Shaping a minibinder against an AMMECR1 domain

The surface we are covering belongs to an AMMECR1 domain-containing protein from Desulfovibrionaceae. It offers an exposed strand edge, with hydrophobic side chains beside it and charged loops and helices around it. Our binder has 63 residues. The structures are models, and every effect on binding is a computed judgment of a predicted interface, never a measurement.

Here is the target: MFKTEELEFSQAEKQYLYKIAKESISQALNEPQKTINEIQTPKSKVLQQKLGAFVTLKKNHALRGCIGTLIGVEPLFVNVWKMARAAAFNDPRFRPLTSEELKDVEISITVMGEISPCPNPKDIELGKHGLIMRTKDGRKQGLLLPQVPIEQGWNLDTFLAQTCVKAGLPEAAWQNDNVEILWFEGIIL

And here is the starting binder, our current lead: MKEPKNILEFSKAAREITTKEEAEELYKWFKKFLKENGLEKKFSGVLEPLEDGSYALKIEQFI

The predicted pose of the binder on its target:
Amino acid sequence: MFKTEELEFSQAEKQYLYKIAKESISQALNEPQKTINEIQTPKSKVLQQKLGAFVTLKKNHALRGCIGTLIGVEPLFVNVWKMARAAAFNDPRFRPLTSEELKDVEISITVMGEISPCPNPKDIELGKHGLIMRTKDGRKQGLLLPQVPIEQGWNLDTFLAQTCVKAGLPEAAWQNDNVEILWFEGIIL
Amino acid sequence: MKEPKNILEFSKAAREITTKEEAEELYKWFKKFLKENGLEKKFSGVLEPLEDGSYALKIEQFI
């Protein structure tokens, strides 16, 4: 497994990312006809690294939107700004978020470590590793973030099974030679 | 540039492209891949110019 080495976020950096995620959604709600946003570049170097990330919105402890990127092509703070809006307004499972809903929304941000083949499923640590199940032909894929098994009270076998289900595969499919298990460390901010 | 065969390969290729022509070619391949595999409801791609004058294919995943 290849790990995200030495990525650490200070409380100030975490607070900054949460603030800009909420500001991004609020600005889009208040000025729906305007798309121009000025994001001041933070001094923090880790916030400027090109890192993949997912922004998760929850309302009443239930999923309200979750969109992200596996690999970062823009600085993390820019990516978070854009993924917060995408999660709020462009998740096809939900209607666009309303101003009234925003006050009741909980935002979480998961930063993606490097994704690699998982050589031994027994090494997967709940709360630390996210999983991707994919068929070798690339036609089916599913991803679960590292917080999911903790939030659900799942053991490892259930985490593996539910990631298969997420990919549209049978629960035991991860044992099939035709299915690849990939993993990554997810840094939950 | 070799045509990617899965989402992760597309995501890695998107990180490495530098010209508009590369980005447009990768974007065309990505749209075809999503359509052929019924993945359009789980993933999208956005072709964006970046501040340094390069181009990015930004691949978004819904989970």

The binder's second strand and terminal residue pair with the target's backbone at G68 and C66, while its first helix lies over the target's I71. Throughout, substituted residues are the binder's, and the partners they touch are the target's.

We begin with Y55->M + Q61->V. Y55 has no lasting target contact, while Q61 rests on F54 and L143 and pairs with G68. Against the current lead, this is predicted to leave a far poorer binder. The model cannot place it reliably, so we cannot say which substitution is responsible.

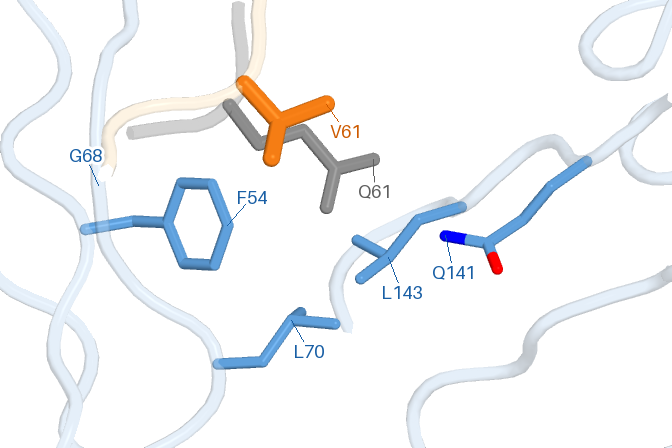
Q61->V overlaid on the earlier pose near the target's F54, G68 and L143, with the old side chain gray, the new one orange and target residues blue. Throughout, dashed lines are the polar contacts of just the one model drawn; a bond that most other predictions lack is treated as absent in the text.

In F33->W + L57->G, F33 only grazes G138, and L57 grazes V73. The mutant's predicted affinity drops sharply, and no dependable pose emerges. Glycine in a strand and a bulkier ring in a helix might disturb the binder's own fold.

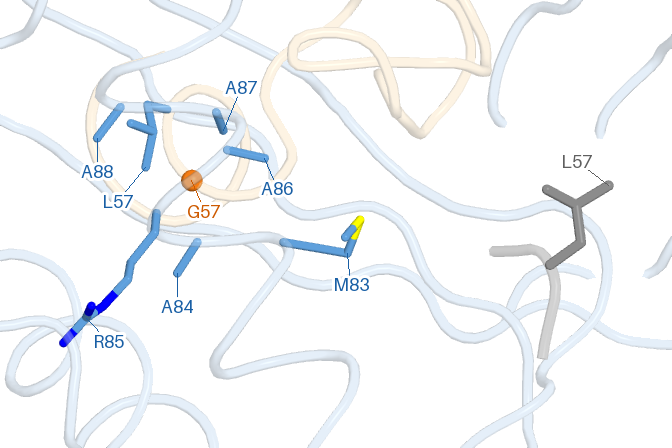
The binder's L57->G overlaid on the earlier pose, with the target's L57 and M83 through A88.

Next comes R15->Q + E60->K, where R15 lies on I71 and E60 on M83. Should the binder carry both, its affinity is expected to fall steeply. Q15 keeps I71 and hydrogen-bonds to the G72 backbone, and K60 adds I67. Despite these contacts, a charge may sit poorly against that hydrophobic patch.

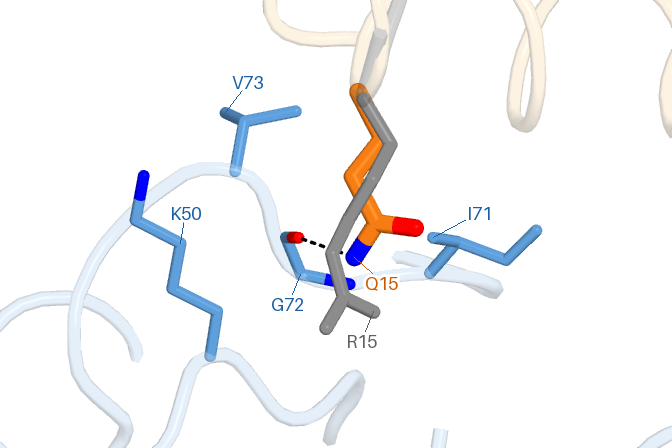
R15->Q beside the target's K50, I71, G72 and V73.

With R15->D + F62->Y, we change that same arginine and the ring resting on I67 and P92. From what the model says, this likely diminishes binding greatly. Both new residues keep their partners, but the binder's K58 leaves V73 and its I63 loses a hydrogen bond to K166. The cause is unresolved.

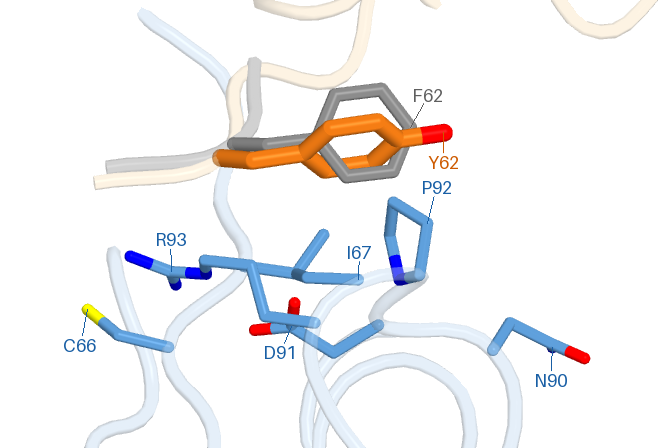
F62->Y with the target's I67, P92 and neighbors.

Now take N6->D + R15->T + Q61->H. N6 hydrogen-bonds to R134, R15 covers I71, and Q61 touches F54 and L143. We get a much poorer predicted binder. D6 forms a salt bridge with R134 and H61 preserves the old contacts, but T15 only brushes I71, perhaps because it is too short.

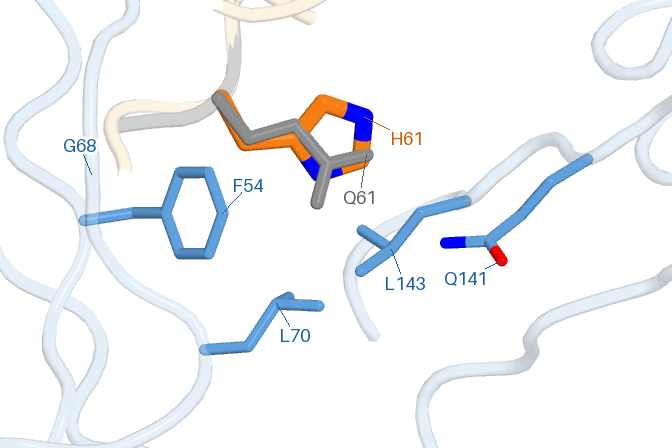
Q61->H among the target's F54, G68 and L143.

R15->M + F33->L replaces the arginine on I71 and the ring skimming G138. Computed affinity decreases markedly. M15 still covers I71, while L33 loses touch with the target and the binder's K58 leaves V73. These small shifts do not readily explain the drop.

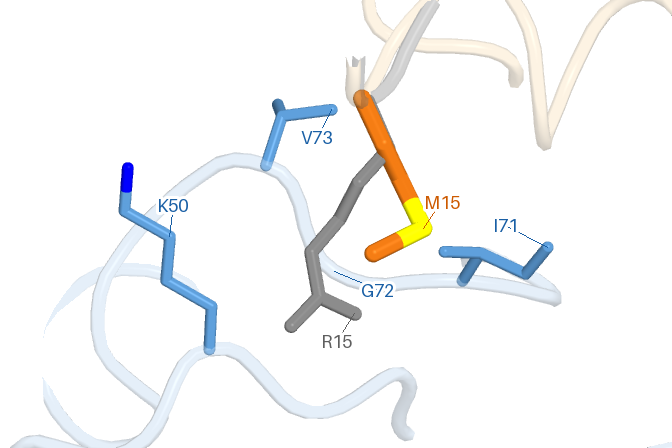
R15->M near the target's I71 and V73.

Consider R15->K + F62->L, again at the contacts with I71 and with I67 and P92. With these, affinity is expected to fall a long way, and the pose becomes uncertain. Every mutant lacking R15 has fared badly, though each has carried another substitution too.

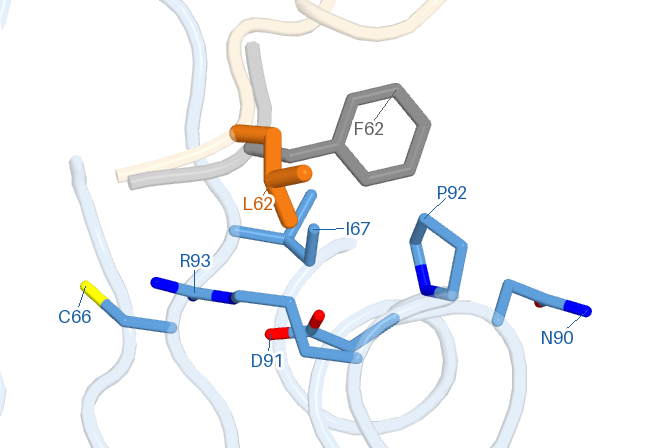
F62->L near the target's I67 and P92.

S11->L + A56->F alters small residues lying against I71 and V73, respectively. The model suggests that binding is greatly diminished, and it finds no convincing placement. Possibly these close contacts leave no room for larger side chains.

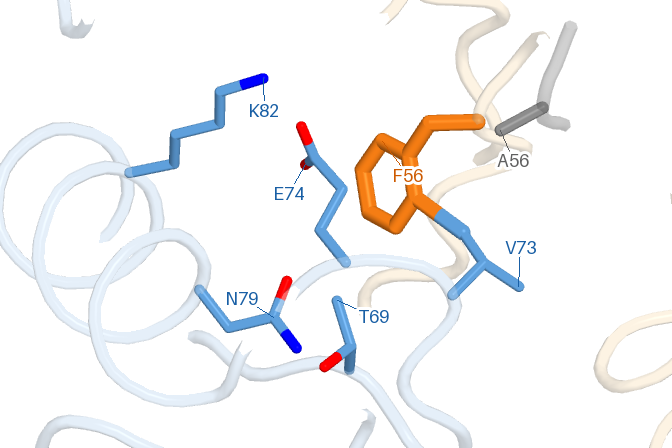
A56->F near the target's T69, V73 and E74.

In L39->E + E60->L, L39 skims G138 and R139, and E60 sits on M83. Against the current lead, the pair is predicted to leave a better binder, so we carry both forward. L60 reaches I67 as well as M83, while E39 makes only glancing contacts. The binder's N6 and F33 also settle on G138. Replacing a charge with leucine at a hydrophobic patch is a plausible reason, though it is not isolated here.

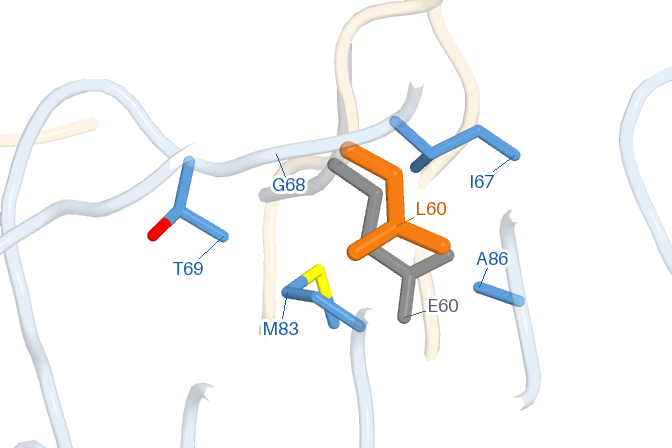
E60->L beside the target's I67 and M83.

Then we have E39->A + E48->D. E39 brushes R139 through Q141, and E48 forms a salt bridge with K82, close to the like-charged E74. Predicted affinity is about maintained, and the current lead stays. A39 has no steady partner, and D48 keeps both charge interactions. Apparently E39 contributes little here, which points toward L60 for the preceding gain.

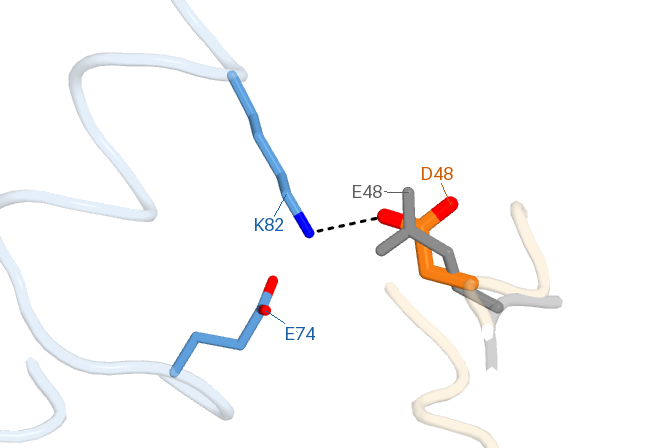
E48->D with the target's E74 and K82.

F33->V + L60->N changes the residues on G138 and on I67 and M83. Should the binder carry these, its modelled affinity will fall sharply. V33 no longer holds a target contact, and N60 retains only M83. A short polar amide probably covers this patch less well than leucine.

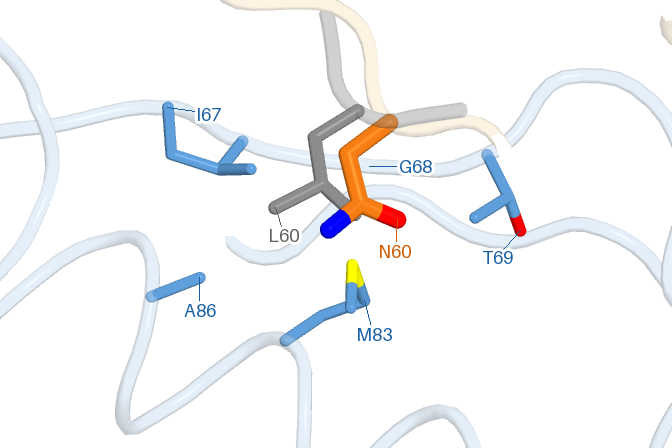
L60->N near the target's I67 and M83.

Now consider N37->Q + L60->Q + I63->Y. N37 leans on R139, L60 on I67 and M83, and I63 on F54, C66, L143 and L145. By the model's account, binding likely suffers greatly. Q37 keeps R139 and Y63 extends to L144 and V148, but Q60 loses I67. Either that loss or crowding by tyrosine could outweigh the added contacts.

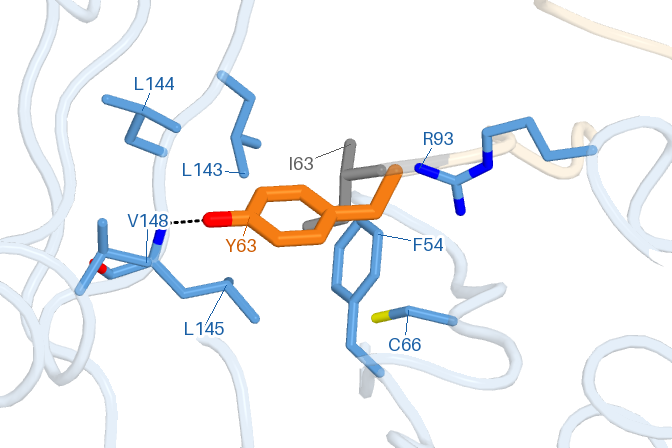
I63->Y among the target's F54, C66, L143, L145 and V148.

E39->T + E48->A + Q61->L changes the light touch near R139, the salt bridge to K82 and the contact with F54 and L143. The predicted result is a far poorer binder, with no trustworthy pose. Losing the salt bridge is one candidate explanation.

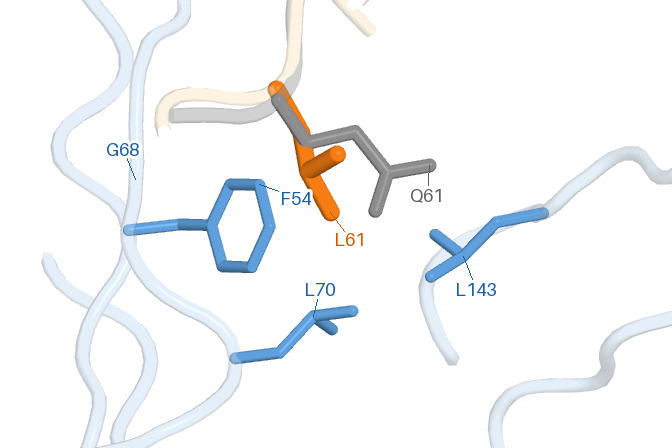
Q61->L near the target's F54, L70 and L143.

In K5->H + L8->F + F33->Y, K5 grazes D137 and G138, L8 sits on I71 and I115, and F33 on G138. Computed affinity decreases substantially. H5 stays peripheral and Y33 hydrogen-bonds to G138 and Q141, but F8 loses I71, and the binder's N6 stops nestling against R134 and G138. The larger rings may displace this end of the binder.

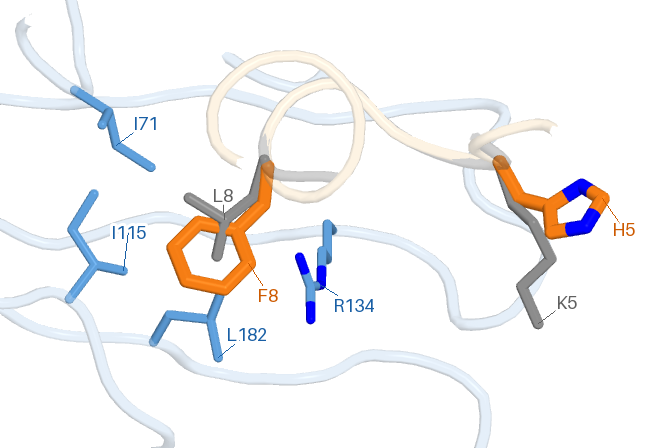
L8->F + K5->H with the target's I71, I115, R134 and L182.

Take N37->D + E48->K + E51->N. The binder's N37 touches R139, E48 pairs with K82, and E51 hydrogen-bonds to the target's own N37. With these substitutions, affinity is expected to plunge, and the model cannot settle on a placement. K48 could repel K82, consistent with a preference for an acid here.

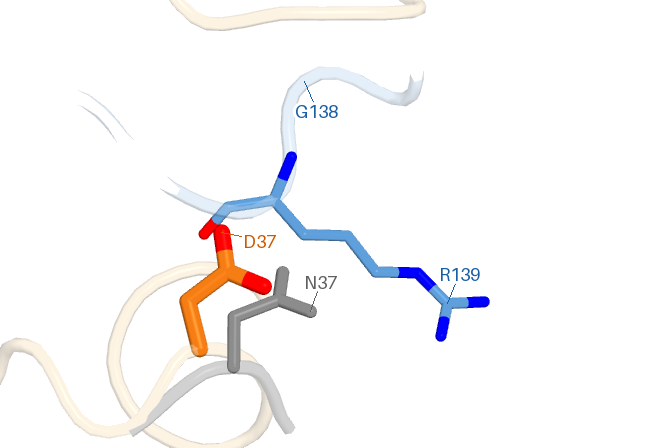
The binder's N37->D overlaid on the earlier pose, near the target's G138 and R139.

Next is I7->V + Q61->V + F62->Y. I7 touches Q141, Q61 lies on F54 and L143, and F62 on I67 and P92. From what the model says, this likely enhances binding, and it becomes the current lead. V61 trades L143 for L70 and keeps F54 and the G68 pairing, while Y62 keeps its partners. V7's backbone and the binder's E39 now hydrogen-bond to Q141, although hydrogen bonds to K166 disappear. Valine may suit this hydrophobic strand site, but the credit is shared. Both V61 and Y62 appeared in poor mutants earlier, so their partners or background evidently matter.

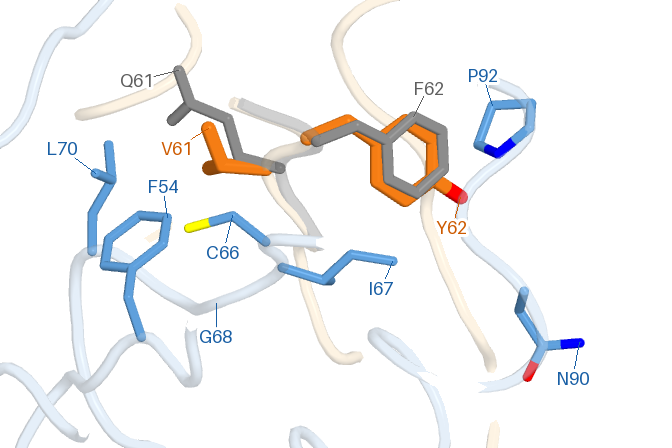
Q61->V + F62->Y with the target's F54, I67, G68, L70 and P92.

In K5->R + A14->H, K5 lies at the fringe near D137 and G138, and A14 just reaches V73. Against the current lead, this is predicted to leave a much poorer binder, without a reliable pose. Histidine may be too bulky in alanine's place, but we have no contacts to check.

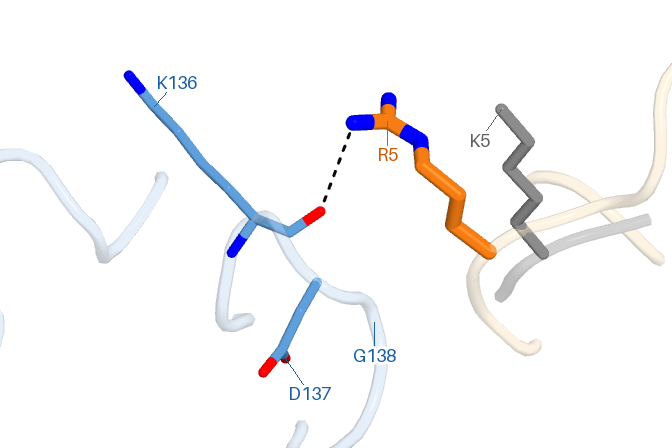
K5->R near the target's K136, D137 and G138.

The best design overall therefore carries I7->V + L39->E + E60->L + Q61->V + F62->Y. It is predicted to bind far better than the start, with a confidently modelled interface.

Here is its sequence: MKEPKNVLEFSKAAREITTKEEAEELYKWFKKFLKENGEEKKFSGVLEPLEDGSYALKILVYI

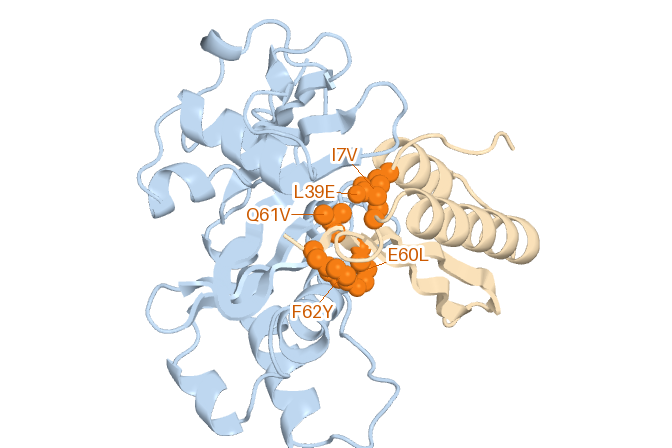
The final complex, with the target pale blue, the binder pale orange and side chains that differ from the start as orange spheres.

So what does this target want? The predictions favor a binder strand paired with its C66 and G68 and lined with hydrophobic side chains: leucine at 60 on I67 and M83, valine at 61 on F54 and L70, an aromatic ring at 62 on I67 and P92, and isoleucine at 63 against F54, L143 and L145. Around that core, they favor binder L8, S11 and R15 over the target's I71, an acid at 48 facing its K82, and hydrogen bonds to its R134 and Q141.

They lean against polar or charged residues at binder position 60, bulk at 11, 14 and 56, and replacing R15 or F33. Because substitutions always come in groups, these preferences remain inferences, and added contacts alone do not guarantee better predicted binding.